# Shaping a minibinder against a PqqD family peptide chaperone

The starting design is an 82-residue minibinder that lays its second helix across a β-sheet of its target, an HPr-rel-A system PqqD family peptide chaperone from Oxalobacteraceae. All structures and binding effects here are computed predictions, not measurements.

Target sequence, possibly a single domain: MSKPMIWHIISPLSLHMRVWGNEAVAYDALSGNTHLLSLAAAQVLAKIREAPAHAASLAQVLTDLAPGESIDESHAKLEAILAELAGIFLITPAAP

Starting design: MKNEKEIIELIFEVIKLQKKIKEIAKDPEENVDDRLEIGEKKLKVLKKLKKLSEKSEISSELQYAVTKILKKNKKNFSFIKI

Backbone model:
């Protein structure tokens, strides 16, 4: 099995967020970029912001938002969200 | 049915909002609340532009302009939940 990864905010002091209804906006002062986030992506990001987190605990965030989804749907969505957040340099994985 | 006028107006609005973001601060940590507000408006306009262009028959020239502006901003869109 692959090593478990712990997801971290790359620069916690540079990340600014505001939630608007079922969406959020994030401003990253390091890049100068602003991102529109779904509620799911925002909740995942906020969970990582509270503390570095494993994918299992992050999948629970998605399960809580959409209890009717299967476990496979939640994991697929989480995988996409993590890839997107890492691709815009908000989060990074690290080995424990 | 053509939506080209609306699409052109949305493109201009994106450009206007991009200029505002560049003007409001030189320091990345200055005017963070304004950056969030204006940035949100820009991203919502980009979302509408994308949806409308996908539903519309528009000229090749306009589609190229839409594709270019969306590609420039693509990393900012990926998290819109249906």
């Amino acid at each position: 099995m692959s090593k478990p990864m712990i997801w971290h905010i790359i620069s916690p002091l540079s990340l600014h967020m505001r939630v608007w209804g079922n969406e959020a906006v994030a401003y990253d002062a390091l890049s100068g970029n602003t991102h529109l986030l779904s509620l799911a992506a925002a909740q995942v990001l906020a969970k990582i912001r509270e503390a570095p987190a494993h994918a299992a605990s992050l999948a629970q965030v998605l399960t809580d938002l959409a209890p009717g989804e299967s476990i496979d749907e939640s994991h697929a969505k989480l995988e996409a969200i993590l890839a997107e957040l890492a691709g815009i340099f908000l989060i990074t994985p690290a080995a424990p | 049915m053509k939506n080209e006028k609306e699409i052109i107006e949305l493109i201009f609005e994106v450009i206007k909002l991009q200029k505002k973001i560049k003007e409001i601060a030189k320091d990345p940590e200055e005017n963070v609340d304004d950056r969030l507000e204006i940035g949100e408006k820009k991203l919502k306009v980009l979302k509408k532009l994308k949806k409308l262009s996908e539903k519309s028959e528009i000229s090749s020239e306009l589609q190229y302009a839409v594709t270019k502006i969306l590609k420039k901003n693509k990393k900012n869109f990926s998290f819109i939940k249906i």

Binder Pro28 and Glu29, in the loop before helix 2, rest on target Ala29. Along the helix, Val32, Arg35, Leu36, Glu40 and Leu43 cover a surface running from the target's His16 and Tyr27 to its Trp20 and Leu36. Binder Asp33 forms a salt bridge with target Arg18, and binder Lys44 and Lys47 pair with target Glu23. Changes always refer to the binder, and each design is compared with the best so far, called the working design.

## 1. L43F/K81E

Binder Leu43, in helix 2, packs against target Thr34, His35 and Leu36, while Lys81, in the tail, grazes target Ser38. L43F/K81E leaves the predicted hold on the target about as it was, so the starting design remains the working design. Phe43 keeps the leucine's partners and adds target Val25. Glu81 meets target Lys77 but also nears the like-charged Glu69. The patch seems to have room for an aromatic ring.

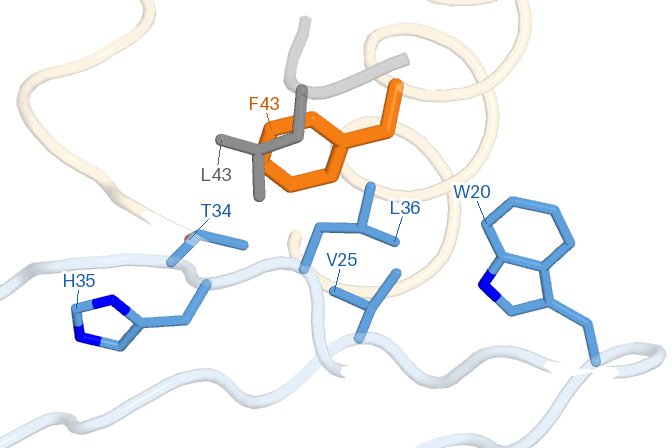
L43F beside target Val25, Thr34, His35 and Leu36, with the old side chain gray, the new one orange and target residues blue. Each close-up shows one of several predicted models, with close polar atoms joined by dashes; some don't hold up in repeat predictions, and the text doesn't count them.

## 2. E29S/K75R

Binder Glu29 hydrogen-bonds to target His16 and rests on Ala29. Lys75, in binder helix 3, only brushes target Asn33, His35 and Ile88. The predicted effect of E29S/K75R on binding is unfavorable, and both changes are dropped. The binder has no reliable modelled placement. Serine may be too short to reach His16, but the two changes cannot be separated.

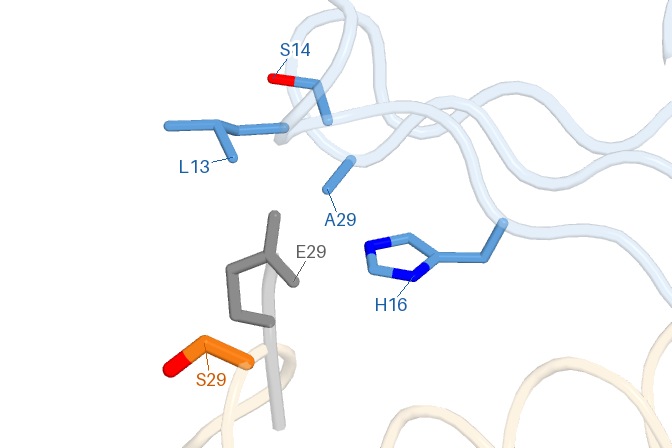
E29S near target Leu13, Ser14, His16 and Ala29.

## 3. E40H

Binder Glu40, in helix 2, lies against target Trp20 and Val25. Predicted affinity following E40H turns out much higher, and this becomes the working design. His40 keeps both partners and gains a hydrogen bond to target Glu23. A ring probably suits this largely nonpolar spot better than a carboxylate, and the change removes a negative charge near Glu23.

The surroundings shift too. Binder Asn76 and Phe77 engage target Thr34, while binder Val32 and Leu36 leave target Tyr27, and Lys47 loses its salt bridge.

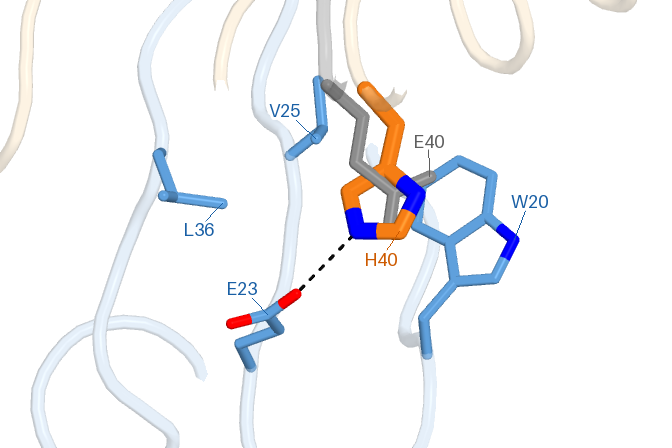
E40H among target Trp20, Glu23, Val25 and Leu36.

## 4. K44W/F77H

Binder Lys44, in helix 2, forms a salt bridge with target Glu23, and Phe77, in the binder's strand, packs on target Thr34. With K44W/F77H, predicted binding deteriorates, and the pair is set aside. Trp44 hydrogen-bonds to Glu23 and reaches target Leu36 but offers no positive charge, while His77 hardly meets Thr34. Either the lost charge pair or the thinner packing could be responsible.

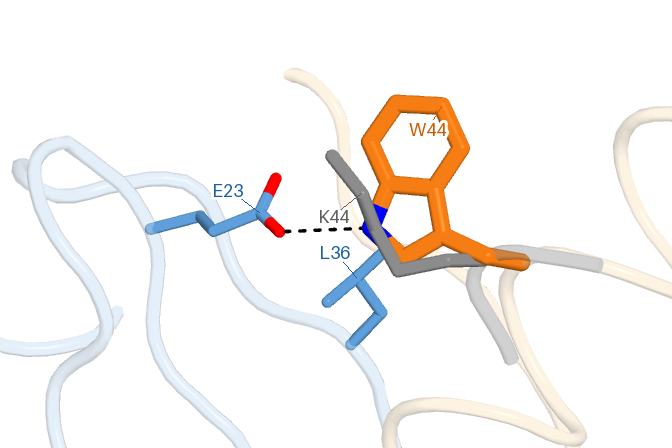
K44W next to target Glu23 and Leu36.

## 5. H40I/K81N

Binder His40 touches target Trp20, Val25 and Glu23, and Lys81 now has a backbone hydrogen bond with target Glu84. H40I/K81N leaves the modelled hold much looser, and neither change is kept. No dependable arrangement of the complex emerges. Isoleucine cannot supply histidine's hydrogen bond to Glu23, a plausible cause, though Asn81 may share the blame.

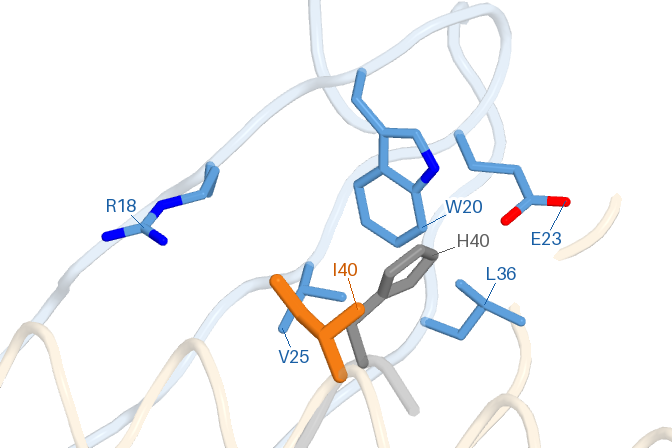
H40I with target Arg18, Trp20, Glu23, Val25 and Leu36.

## 6. E37R/N76K

Binder Glu37, in helix 2, skims target Trp20. Asn76, at the end of binder helix 3, shares a backbone hydrogen bond with target Thr34. The computed effect of E37R/N76K on binding is favorable, and both changes enter the working design. Lys76 keeps the backbone link and adds a hydrogen bond to the backbone of target Ser31, while Arg37 only grazes target Arg18 and Trp20. The longer reach at position 76 may help, but neither change is tested alone.

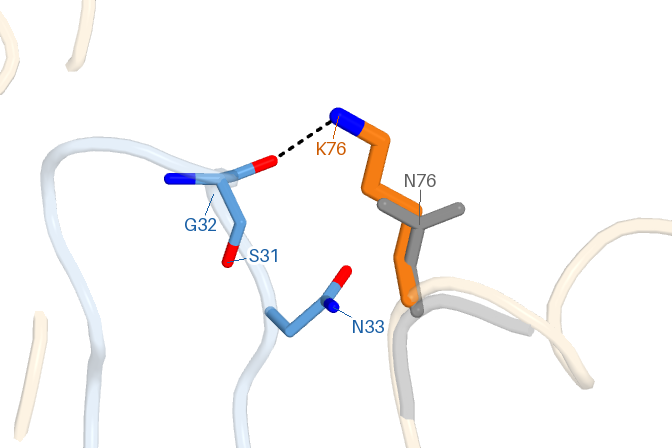
N76K beside target Ser31, Gly32 and Asn33.

## 7. E29G/R35I

Binder Glu29 contacts target His16 and Ala29. Arg35, in helix 2, lies on target Tyr27 and hydrogen-bonds to Thr34 and the backbone of Gly32. Predicted affinity after E29G/R35I turns out far lower, so the working design stands. Gly29 has no lasting contact, and Ile35 retains only the Tyr27 packing. Binder Pro28 loses its contacts and Lys76 its bond to target Ser31, suggesting that this end of the interface depends on polar anchors.

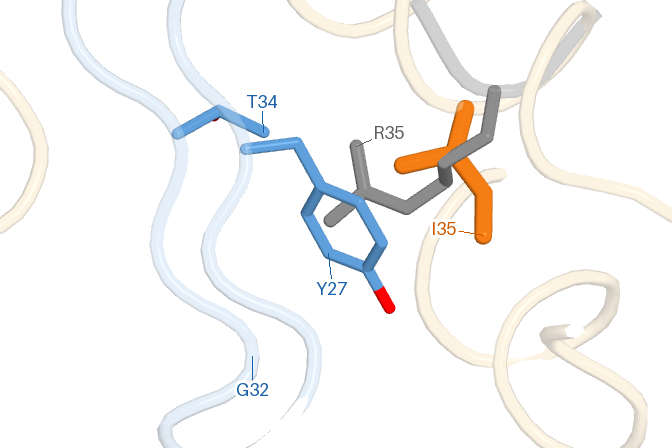
R35I near target Tyr27, Gly32 and Thr34.

## 8. L43R/K76E

Binder Leu43 sits on target Val25, Thr34, His35 and Leu36, and binder Lys76 bonds to the backbone at target Ser31 and Thr34. With L43R/K76E, predicted binding deteriorates sharply, and both are discarded. The model finds no convincing position for the binder. Arginine would bring a charge into a mostly nonpolar patch, and glutamate cannot donate a hydrogen bond to a backbone carbonyl, so either could contribute.

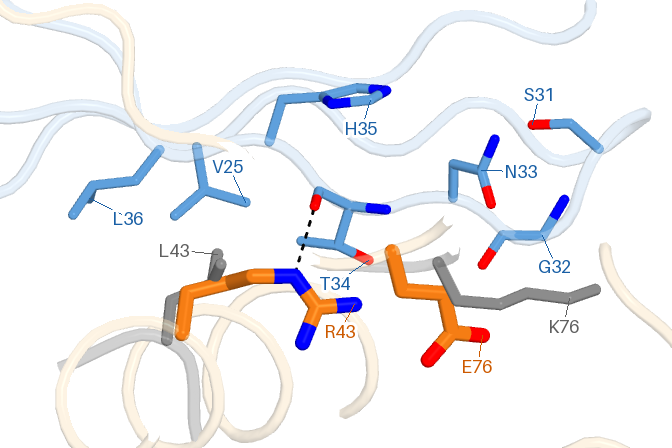
L43R/K76E with target Val25 and the stretch from Ser31 to Leu36.

## 9. I82V

Ile82, the binder's terminal residue, has a backbone hydrogen bond with target Ser38 and packs against the helix carrying target Ala80, Ile81 and Glu84. I82V leaves the predicted hold essentially as it was, and isoleucine stays. Valine keeps all these contacts, so the extra carbon appears to add little.

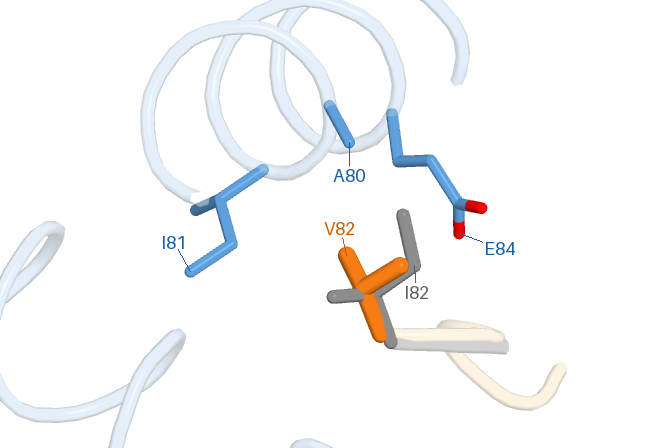
I82V against target Ala80, Ile81 and Glu84.

## 10. R35V

Binder Arg35 stacks on target Tyr27 while bonding to Gly32 and Thr34. The predicted effect of R35V on binding is strongly unfavorable, and arginine is retained. Valine still touches Tyr27 but makes neither hydrogen bond. Binder Pro28 loses its bond to Tyr27, and both it and Glu29 come off target Ala29. This single change isolates the arginine, whose long reach and polar tip probably hold the neighboring binder loop against the target.

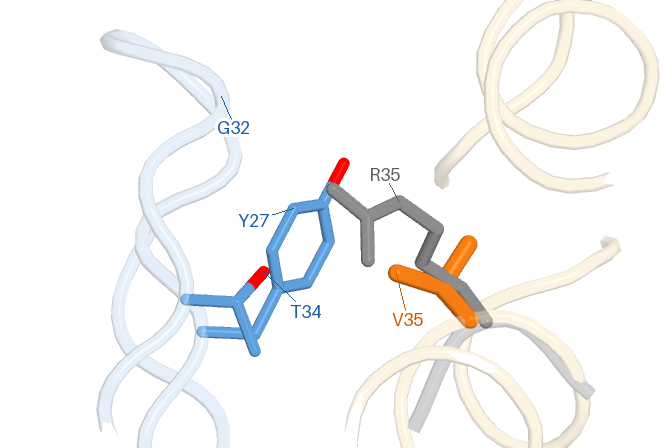
R35V beside target Tyr27, Gly32 and Thr34.

## 11. K75D

Binder Lys75 makes only glancing contact with target Asn33. Computed affinity following K75D turns out about unchanged, and the change is not adopted. Aspartate is just as peripheral, which likely explains why reversing the charge matters so little.

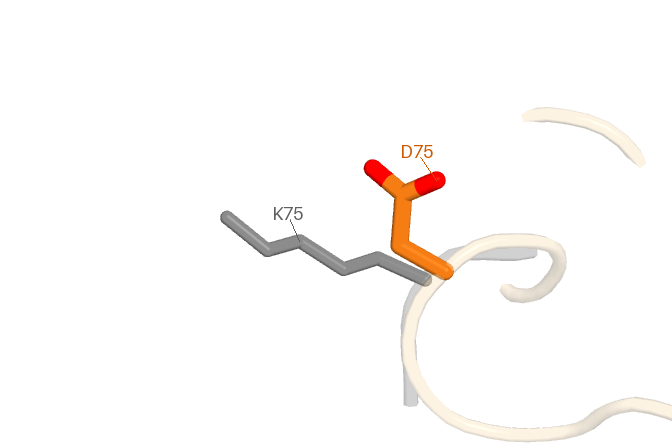
K75D, with no target residue close enough to be drawn.

## 12. R37L/K76Q

Binder Arg37 brushes target Arg18 and Trp20, and binder Lys76 bonds to the backbone at target Ser31 and Thr34. With R37L/K76Q, predicted binding persists roughly unchanged, so arginine and lysine stay. Leu37 packs on Trp20, and Gln76 reproduces the lysine's hydrogen bonds. Positive charge seems dispensable at these sites, and a long hydrogen-bond donor may be enough at position 76.

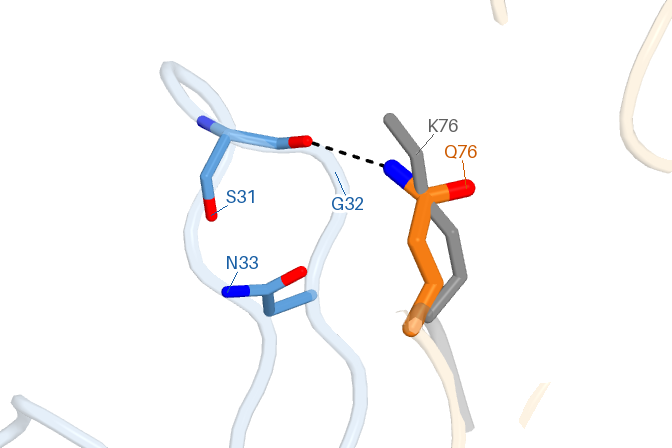
K76Q near target Ser31, Gly32 and Asn33.

## 13. K2S/I80V

Binder Lys2, near the N-terminus, has no lasting contact with the target. Ile80, in the binder's strand, pairs its backbone with target Leu36 and packs on target Leu37, Glu84 and Ile88. K2S/I80V leaves the predicted hold tighter, and both changes join the working design. Ser2 also stays clear of the target, and Val80 keeps everything except the Ile88 contact. The contacts do not explain the gain, and neither change can be credited alone.

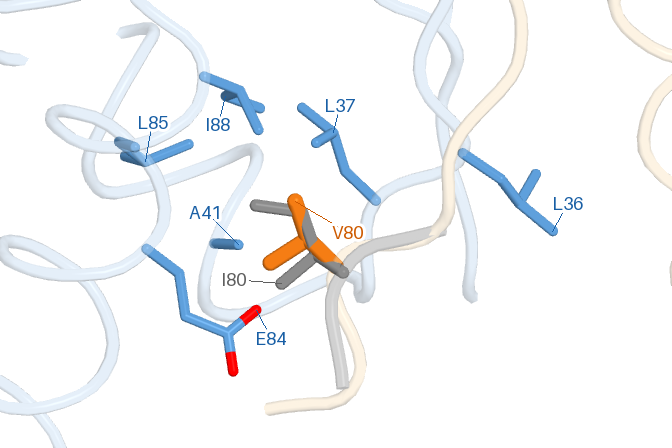
I80V among target Leu36, Leu37, Ala41, Glu84, Leu85 and Ile88.

## 14. F79Y

Phe79, in the binder's strand, packs against target Leu36. The computed effect of F79Y on binding is close to null, and phenylalanine is kept. Tyrosine makes the same contact, suggesting that the ring does the packing and the hydroxyl adds little.

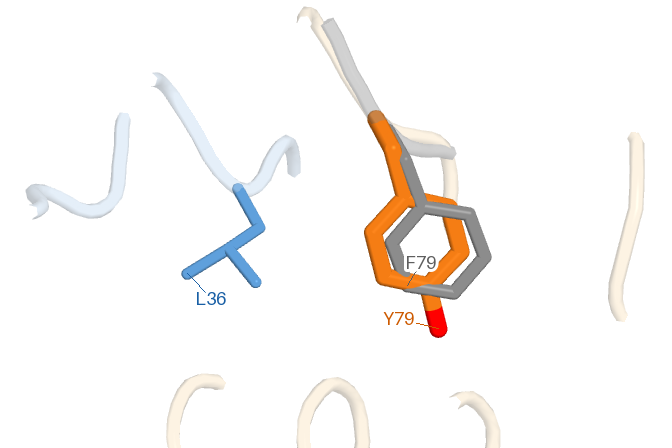
F79Y against target Leu36.

## 15. R35F/I82Y

Binder Arg35 engages target Tyr27, Gly32 and Thr34, while binder Ile82 contacts target Ser38, Ala80, Ile81 and Glu84. Predicted affinity following R35F/I82Y turns out much lower, and the pair is dropped. Phe35 keeps only the Tyr27 packing, and binder Pro28 again loses its contacts. Tyr82 hydrogen-bonds to Ser38 and Glu84 but packs only on Ala80. The resemblance to R35V points toward the missing arginine, although the tyrosine may also cost something.

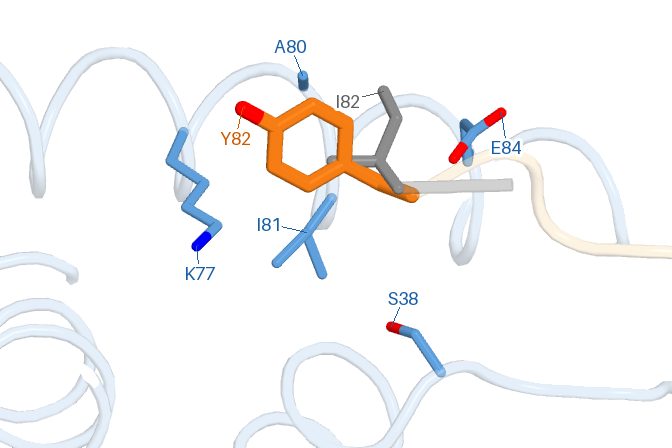
I82Y with target Ser38, Lys77, Ala80, Ile81 and Glu84.

## 16. V32Y/L36I

In helix 2, binder Val32 touches target His16, and binder Leu36 packs on target His16, Met17 and Val25. With V32Y/L36I, predicted binding deteriorates, and the working design is unaltered. Tyr32 adds target Tyr27, while Ile36 gives up Met17 and picks up Arg18, Trp20 and Tyr27. However, binder Pro28 loses its contacts and Leu43 leaves target Val25. The new shapes may nudge the helix out of its seat despite the broader local packing.

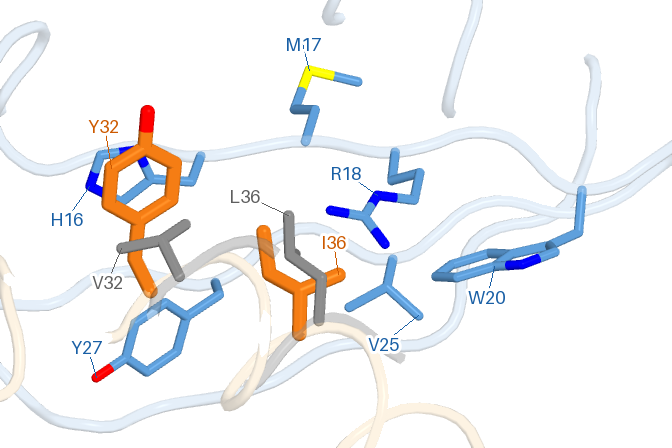
V32Y/L36I over target His16, Met17, Arg18, Trp20, Val25 and Tyr27.

## 17. L43Q

Binder Leu43 covers target Val25, Thr34, His35 and Leu36. L43Q leaves the predicted hold far looser, and leucine stays. The binder no longer has a trustworthy modelled position. Glutamine is similar in size but polar, so burying its amide is the likely cost. That fits the tolerance of phenylalanine in design 1 and the loss seen with arginine in design 8.

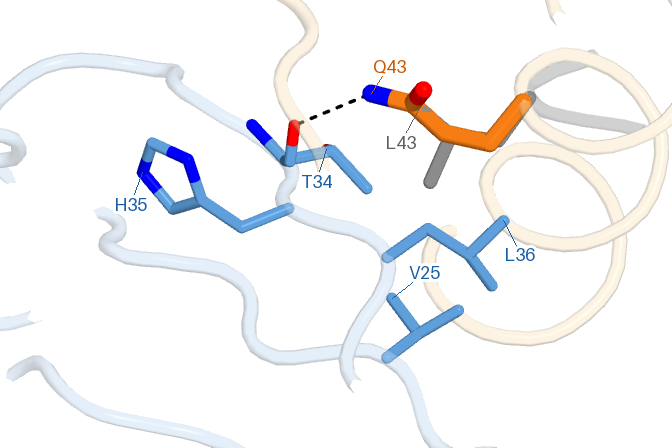
L43Q facing target Val25, Thr34, His35 and Leu36.

## The resulting binder

The best design overall is design 13, carrying K2S/E37R/E40H/N76K/I80V. Its predicted binding is far better than that of the start, and its interface is modelled with confidence.

Final sequence: MSNEKEIIELIFEVIKLQKKIKEIAKDPEENVDDRLRIGHKKLKVLKKLKKLSEKSEISSELQYAVTKILKKNKKKFSFVKI

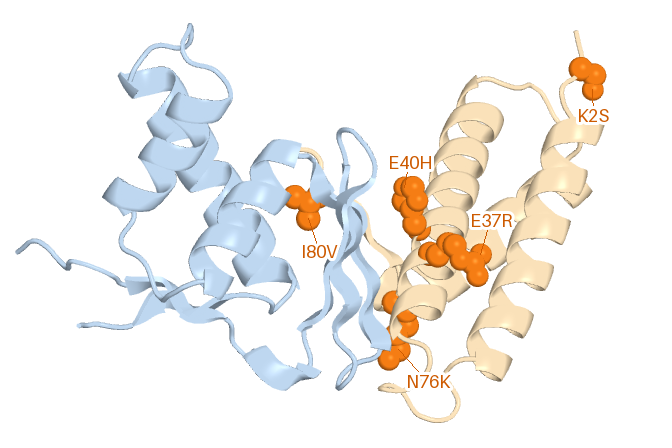
The whole final complex, with the target pale blue, the binder pale orange and side chains that differ from the start as orange spheres.

## What this target wants

The predictions favor a helix lying across the target's sheet, with three binder positions standing out. Position 35 wants arginine, which both covers target Tyr27 and bonds to Gly32 and Thr34. Position 40 favors histidine, packed on target Trp20 and Val25 and bonded to Glu23. Position 43 needs a hydrophobic side chain, with leucine or apparently phenylalanine fitting. Evidence from paired changes also supports keeping binder Glu29, Val32, Leu36, Lys44 and Phe77.

The binder's C-terminal strand pairs its backbone with target Thr34 and Leu36, through residues including Ser78 and Val80. Around it, the predictions favor a long donor such as lysine or glutamine at 76 and accept phenylalanine or tyrosine at 79 and isoleucine or valine at 82. Binder positions 37 and 75 appear permissive.

The changes to avoid, on these predictions, are purely nonpolar residues at 35, polar or charged ones at 43, and extra packing that comes at the cost of binder Pro28's contacts with target Tyr27 and Ala29.